Target, a sulfurase from unclassified Euryarchaeota: MIDMSARVIGLFVSQGGVPKLPIDSLEVKKSGCFGDKQNDLKHHGGINKAVCILQNCIIEELQRKGHPITPGSTGENILIDGCEIGEICPGTIIKFEDLVIEITQDAPPCKTISESFKENQFNLISHKKYPNYTRWYGKVLQEGNITVDEKFELIS

Starting minibinder, 93 residues: SKEERLRALQEIAEYLYRKLDEAKREFLVKKGELEKKIDELSRMPQTPENKRRLKFYKEKLQFANMTMFNFSLPVYYALKAINRRKEEILASQ

Co-folded model of the target and the binder:
């Protein structure tokens, strides 16, 4: 049986804005991801929003509905697969091989990611409108490197 | 037969894993070469020419990352489909 358990299927960074571009491995510090710049003027990055995480099933579903969303296009740093919508919420701990993250809050969508959606429907990943169908911010409990194909487990 | 279908799916999966492994090894060699050049240039005086060369190799590294990702993602989806198909066969009467 092929092992398709919970794993990282993509890592993404940019010098600012979207889309973020793929990278094979990523160094994650309490302050954020090496090589990544967050340009939200009202955000302040900081320890509670060090990384942005998306579940791949959201990309798959939106693509089936004709949205031009692609991995990295909504500004996520870590794209994961192998867990269900609703298994991740504030307080969830995601344990990778070296890196440990605690989910802090949803990452509200705004017009900067509108090009990922047919007819600019970026509110399709709004937690307020569609609970749990969203990107998540996390804070770093244990710094570490993370690599594409790495497995993870959820601890709630 | 059920056994023949499962074996055929496994053979396809093993082929895909071999191709992915080959691509990853080639990528890691190229990544290492590019990272070495980037490191060497980062230690030199940052003249306009050296900055241009540094940017060039950083862009080549990003292109290599993009190429590996664009190859690996369809392979990942194919492996997922194979796994789903095997599960369906195993669950059938």
């Amino acid at each position: 049986m092929i092992d398709m358990s919970a794993r990282v299927i993509g890592l993404f960074v940019s010098q600012g804005g979207v889309p973020k571009l793929p990278i094979d491995s990523l160094e994650v510090k309490k302050s954020g991801c090496f090589g990544d710049k967050q340009n939200d003027l009202k955000h302040h990055g900081g320890i509670n929003k060090a990384v942005c995480i998306l579940q791949n099933c959201i990309i798959e579903e939106l693509q089936r509905k004709g949205h031009p969303i692609t991995p990295g296009s909504t500004g996520e740093n870590i794209l994961i697969d192998g867990c269900e919508i609703g298994e991740i919420c504030p307080g969830t701990i995601i344990k990778f091989e070296d890196l440990v993250i605690e989910i802090t809050q949803d990452a509200p969508p705004c017009k900067t990611i509108s090009e990922s959606f047919k007819e600019n429907q970026f509110n399709l990943i709004s937690h307020k409108k569609y609970p749990n169908y969203t990107r998540w911010y996390g804070k770093v409990l244990q710094e570490g490197n993370i690599t594409v194909d790495e497995k993870f487990e959820l601890i709630s | 037969s059920k056994e023949e279908r499962l074996r055929a799916l496994q053979e396809i999966a093993e082929y895909l894993y071999r191709k992915l492994d080959e691509a990853k090894r080639e990528f890691l060699v190229k990544k290492g070469e590019l990272e070495k050049k980037i490191d060497e240039l980062s230690r030199m005086p940052q003249t306009p020419e050296n900055k241009r060369r540094l940017k060039f190799y950083k862009e080549k590294l990003q292109f290599a990352n993009m190429t590996m990702f664009n190859f690996s993602l369809p392979v990942y989806y194919a492996l997922k489909a194979i796994n789903r198909r095997k599960e369906e066969i195993l669950a059938s009467q």

The binder's second helix covers most of the site. Its Q62, N65, M66 and F69 meet the target loop from L21 to D24, while its Y76, Y77 and K80 reach a mixed nonpolar and polar patch including target M4, I9, E60 and D81. The first helix adds contacts with target I2 and D24. All structures and binding outcomes here are computed, with no experiment behind them. Each step makes replacements in the best design so far.

What follows from L to M at position 28 and F to N at position 69? Binder L28 grazes target D24, and F69 rests against target F12, P22 and P71.

Prediction: Binding weakens sharply, and no reliable pose emerges. Trading an aromatic ring for a small amide probably costs nonpolar packing, though neither replacement is tested alone.

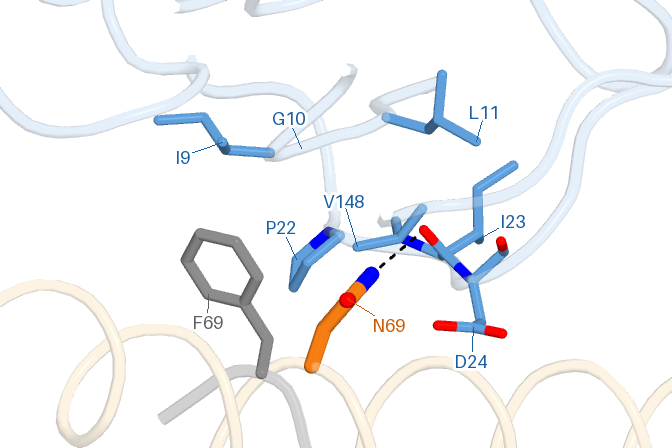
F to N at position 69 near target I9 and P22, with the old side chain gray, the new one orange and target residues blue. The close-ups each come from a single predicted structure, whose polar contacts are dashed; the text follows the consensus of the predictions, so the two can differ.

How do K to E at position 80 and K to I at position 86 fare? Binder K80 forms salt bridges with target E60 and D81, while K86 just reaches target M1.

Prediction: The pair is expected to impair binding severely, leaving the pose uncertain. A glutamate facing two acids may be repelled, although the isoleucine could also contribute.

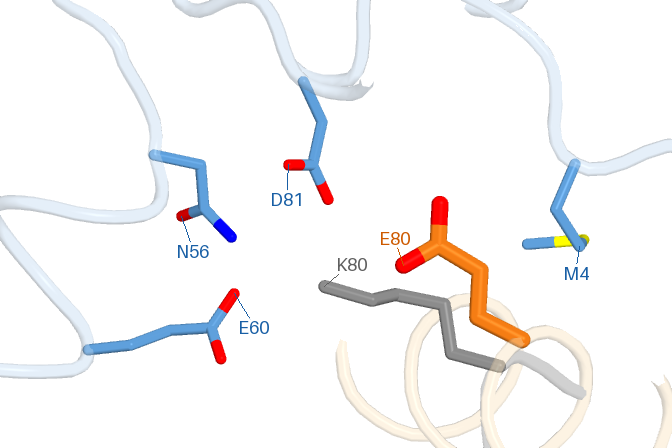
K to E at position 80, with target E60 and D81.

What about R to Q at position 5 and N to F at position 65? Binder R5 has no lasting target contact. N65 lies against target I23 and hydrogen-bonds to the backbone of target D24.

Prediction: Modelled binding weakens greatly, with no dependable placement. Phenylalanine's side chain cannot make that hydrogen bond, which may account for part of the loss.

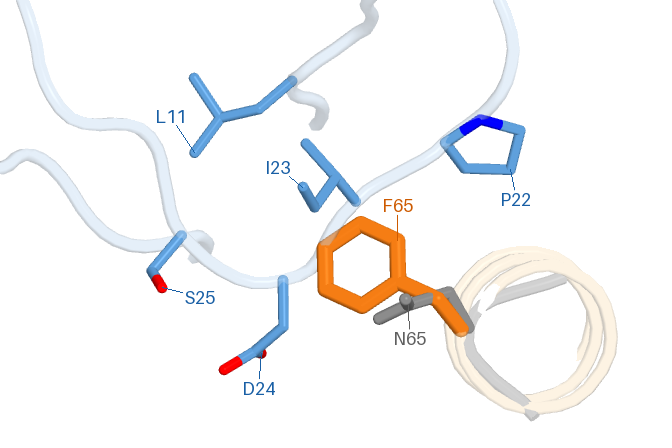
N to F at position 65, beside target I23 and D24.

What does F to Y at position 27 do? The binder's phenylalanine leans on target D24.

Prediction: It is expected to impair binding heavily. The pose shifts, the tyrosine finds no steady partner, and binder Y76 loses contact with target R7. Perhaps the added hydroxyl fits poorly in the original arrangement.

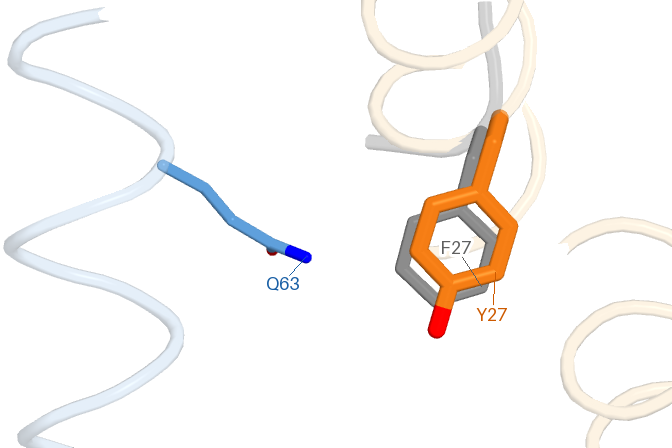
F to Y at position 27, with target Q63.

What comes of L to R at position 28 and Y to E at position 76? Binder L28 skims target D24. Y76 nestles among target M4, R7, I9 and D81, hydrogen-bonding to the last.

Prediction: Computed binding weakens drastically, and the pose is unresolved. The likelier cause is an acid taking the ring's place beside target D81, but this step cannot separate the two replacements.

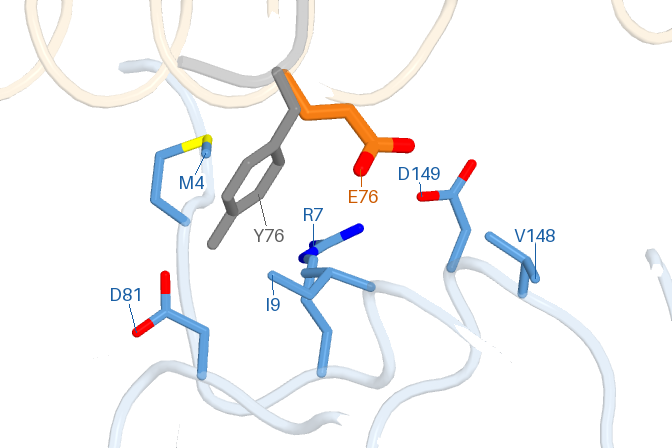
Y to E at position 76, among target M4, R7, I9 and D81.

What if F to Y at position 27 comes with T to R at position 67? Binder F27 contacts target D24, whereas T67 has no regular partner.

Prediction: Together they greatly impair modelled binding and yield no trustworthy pose. Tyrosine alone gives a large loss, so the arginine need not be responsible.

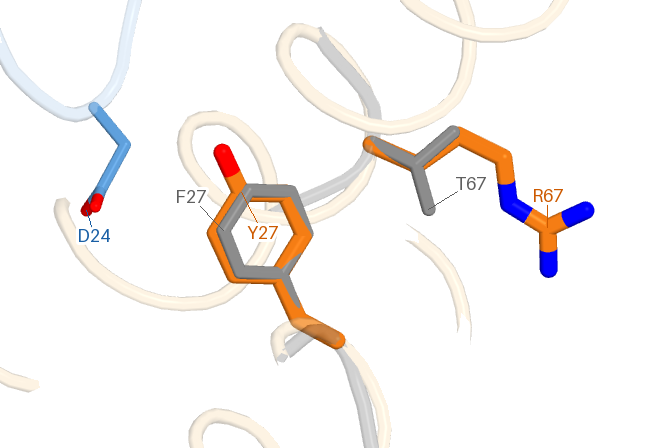
F to Y at position 27 and T to R at position 67, with target D24.

How does the design respond to F to L at position 69 and K to E at position 80? Binder F69 covers target F12, P22 and P71, and K80 pairs with target E60 and D81.

Prediction: Binding is expected to weaken severely, with no credible pose. Reduced nonpolar coverage and charge repulsion could both contribute. The starting sequence remains the best design so far.

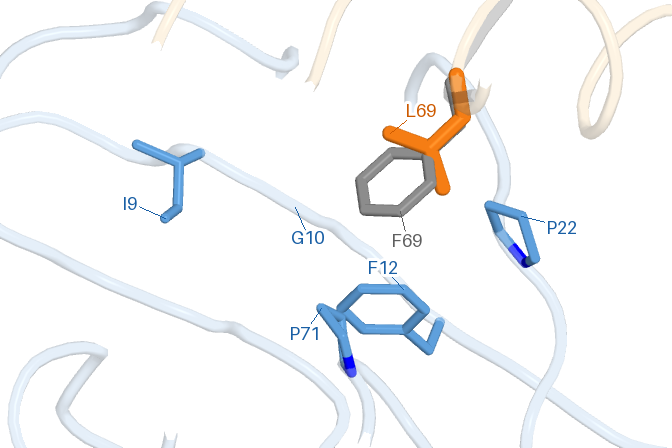
F to L at position 69, facing target F12, P22 and P71.

What happens with N to R at position 65? The binder's asparagine touches target I23 and hydrogen-bonds to the backbone of target D24.

Prediction: This replacement improves computed binding and is carried forward. Arginine keeps the I23 contact and forms a salt bridge with D24, although binder L79 loses its packing against target M4. A long, positive side chain seems to suit neighbouring nonpolar and acidic residues.

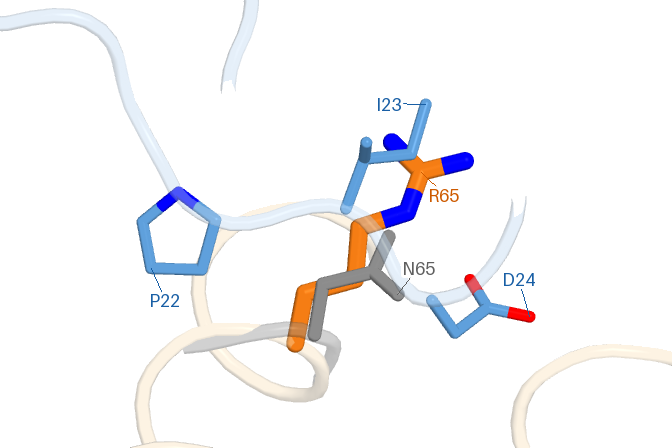
N to R at position 65, alongside target P22, I23 and D24.

Does L to E at position 90 matter? The binder's leucine only brushes target M1.

Prediction: Expected binding is about the same, and the replacement is not kept. The glutamate makes no steady contact, and binder Y17 stops packing against target I2, suggesting that these contacts contribute little.

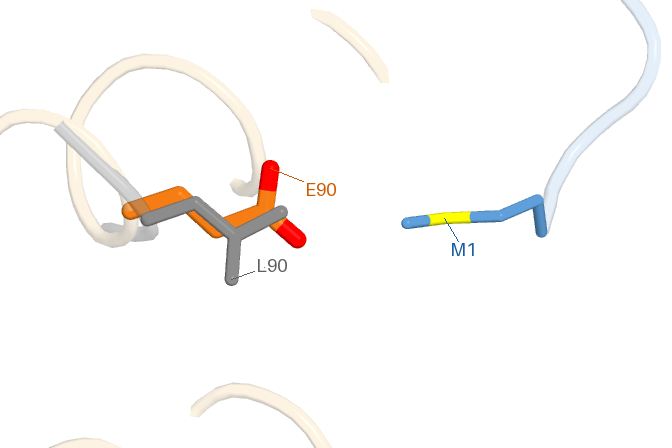
L to E at position 90, with target M1.

And R to E at position 85? Binder R85 has no persistent contact with the target.

Prediction: Modelled binding is essentially unchanged, so arginine stays. Glutamate also finds no partner, which probably explains why reversing the charge is tolerated.

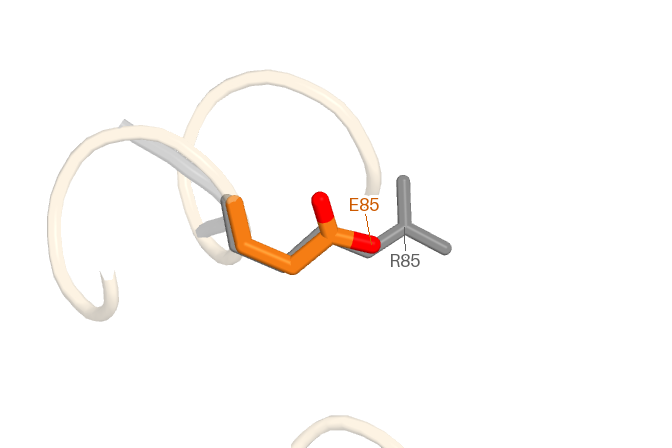
R to E at position 85, with no target residue near enough to draw.

What is the effect of Q to Y at position 10 and K to Y at position 80? Binder Q10 grazes target M1 and I2. K80 now rests on target M4 as well as bridging to E60 and D81.

Prediction: Computed binding weakens greatly, and the binder has no reliable position. Losing the salt bridges is a plausible cause, though position 10 may share the blame.

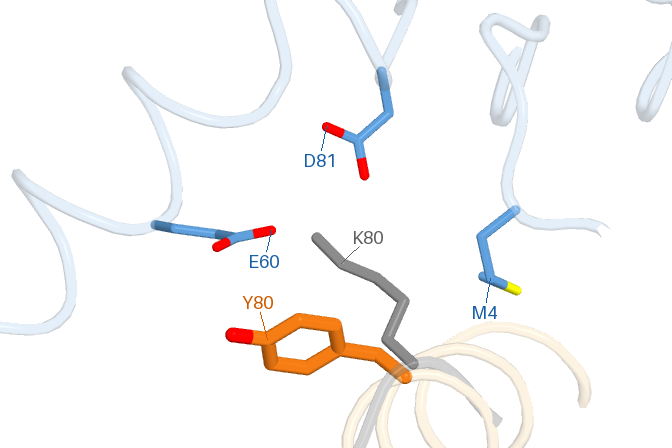
K to Y at position 80, near target M4, E60 and D81.

What does Y to A at position 76 bring? The binder's tyrosine lies against target M4, I9 and D81 and hydrogen-bonds to D81.

Prediction: This alone is expected to impair binding severely, leaving no convincing pose. Alanine offers neither ring nor hydroxyl, so lost packing, the lost hydrogen bond or both are probably responsible.

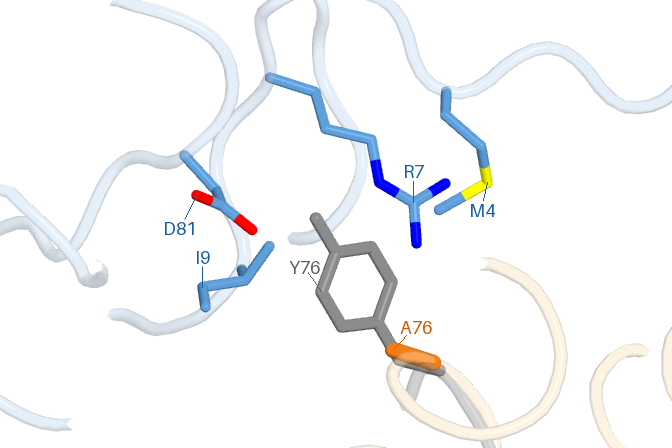
Y to A at position 76, with target M4, R7, I9 and D81.

How about L to Y at position 79 and K to Y at position 80? Binder L79 lightly touches target I2 and M4, while K80 engages target M4, E60 and D81.

Prediction: The pair sharply weakens modelled binding, and placement is uncertain. Every variant lacking K80 fares badly, suggesting that its charge matters, but each carries a second replacement.

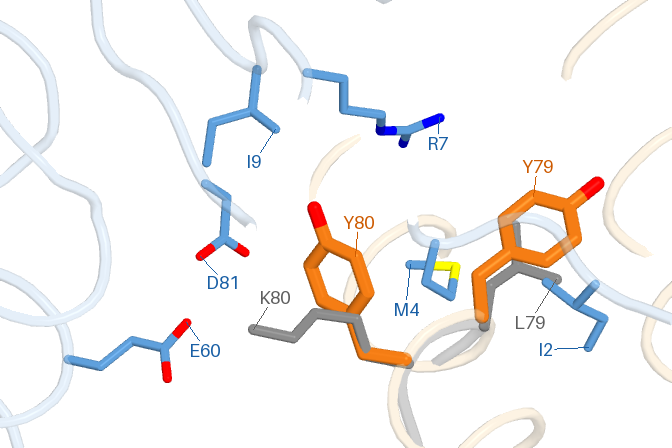
L to Y at position 79 and K to Y at position 80, near target I2, M4, E60 and D81.

Where does T to Q at position 67 lead? The binder's threonine has no stable target contact.

Prediction: Computed binding holds roughly level, and threonine is retained. Glutamine likewise makes no steady contact, consistent with a position outside the interface.

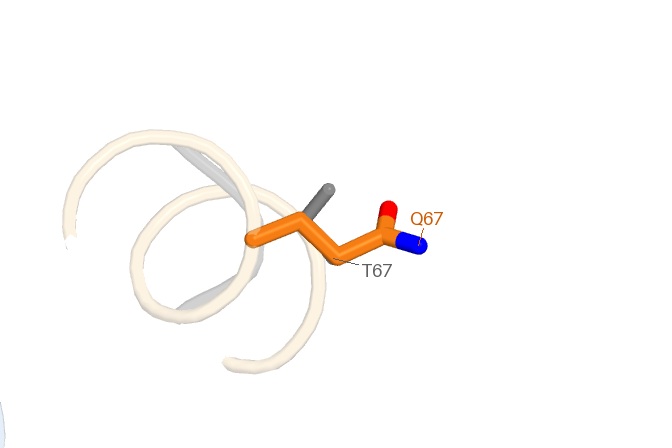
T to Q at position 67, with no target residue within drawing range.

What results from F to H at position 69 and Y to E at position 77? Binder F69 sits on target F12, P22 and P71. Y77 hydrogen-bonds to target N56 and leans on target E60.

Prediction: These are expected to impair binding greatly, with no settled pose. Histidine may be too polar for its patch, and glutamate may repel target E60, but their shares are unknown.

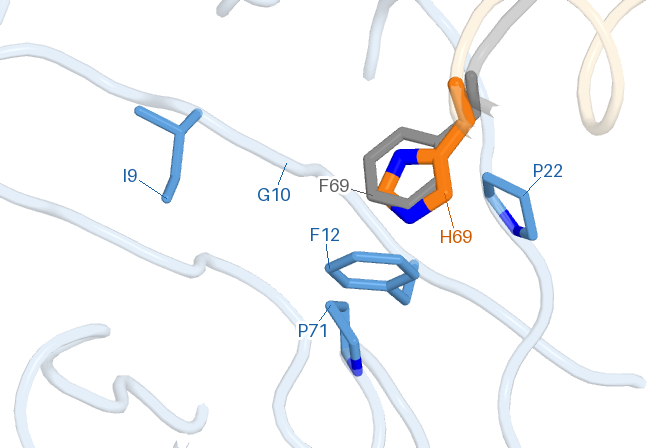
F to H at position 69, beside target F12, P22 and P71.

What do Q to M at position 10 and K to M at position 86 do? Both original binder residues make only glancing contact with target M1 and I2.

Prediction: The pair strengthens modelled binding and is kept. Binder M10 settles against target M1, M86 just brushes target I2, and binder Y17 loses its packing there. Flexible nonpolar side chains plausibly suit this greasy end of the target, though neither can be credited alone.

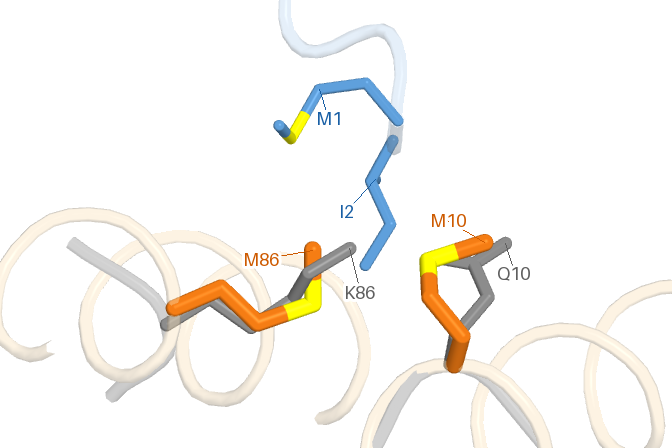
Q to M at position 10 and K to M at position 86, with target M1 and I2.

The best design overall carries M10, R65 and M86, which together are predicted to improve binding greatly over the start, with a confidently modelled interface: SKEERLRALMEIAEYLYRKLDEAKREFLVKKGELEKKIDELSRMPQTPENKRRLKFYKEKLQFARMTMFNFSLPVYYALKAINRRMEEILASQ

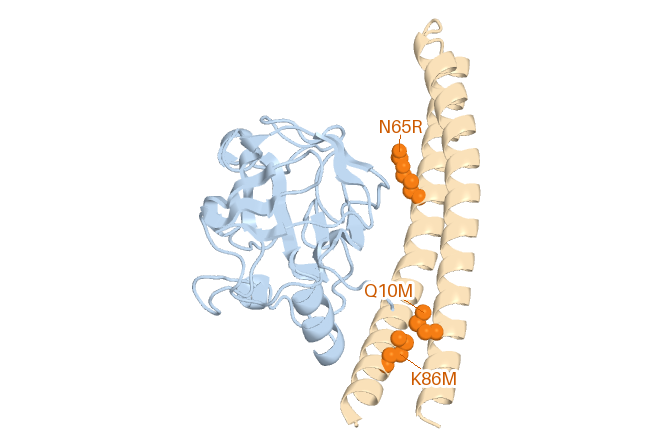
The final complex, with the target pale blue, the binder pale orange and side chains that differ from the start as orange spheres.

The predictions favor a binder with two aromatic anchors: F69 against target F12, P22 and P71, and Y76 against target M4 and I9, hydrogen-bonded to D81. They also favor positive side chains opposite the target's acids, with binder K31 and R65 at target D24 and binder K80 at target E60 and D81. Binder Q62 and Y77 add hydrogen bonds, and methionines at positions 10 and 86 are favored as a pair near the target's N-terminus.

Single replacements give the clearest support to binder F27, R65 and Y76, while the case for F69, Y77 and K80 rests on paired changes. The predictions argue against adding a hydroxyl at position 27, shrinking the anchors or making them more polar, giving up the positive charge at position 80, and placing acids opposite target E60 and D81.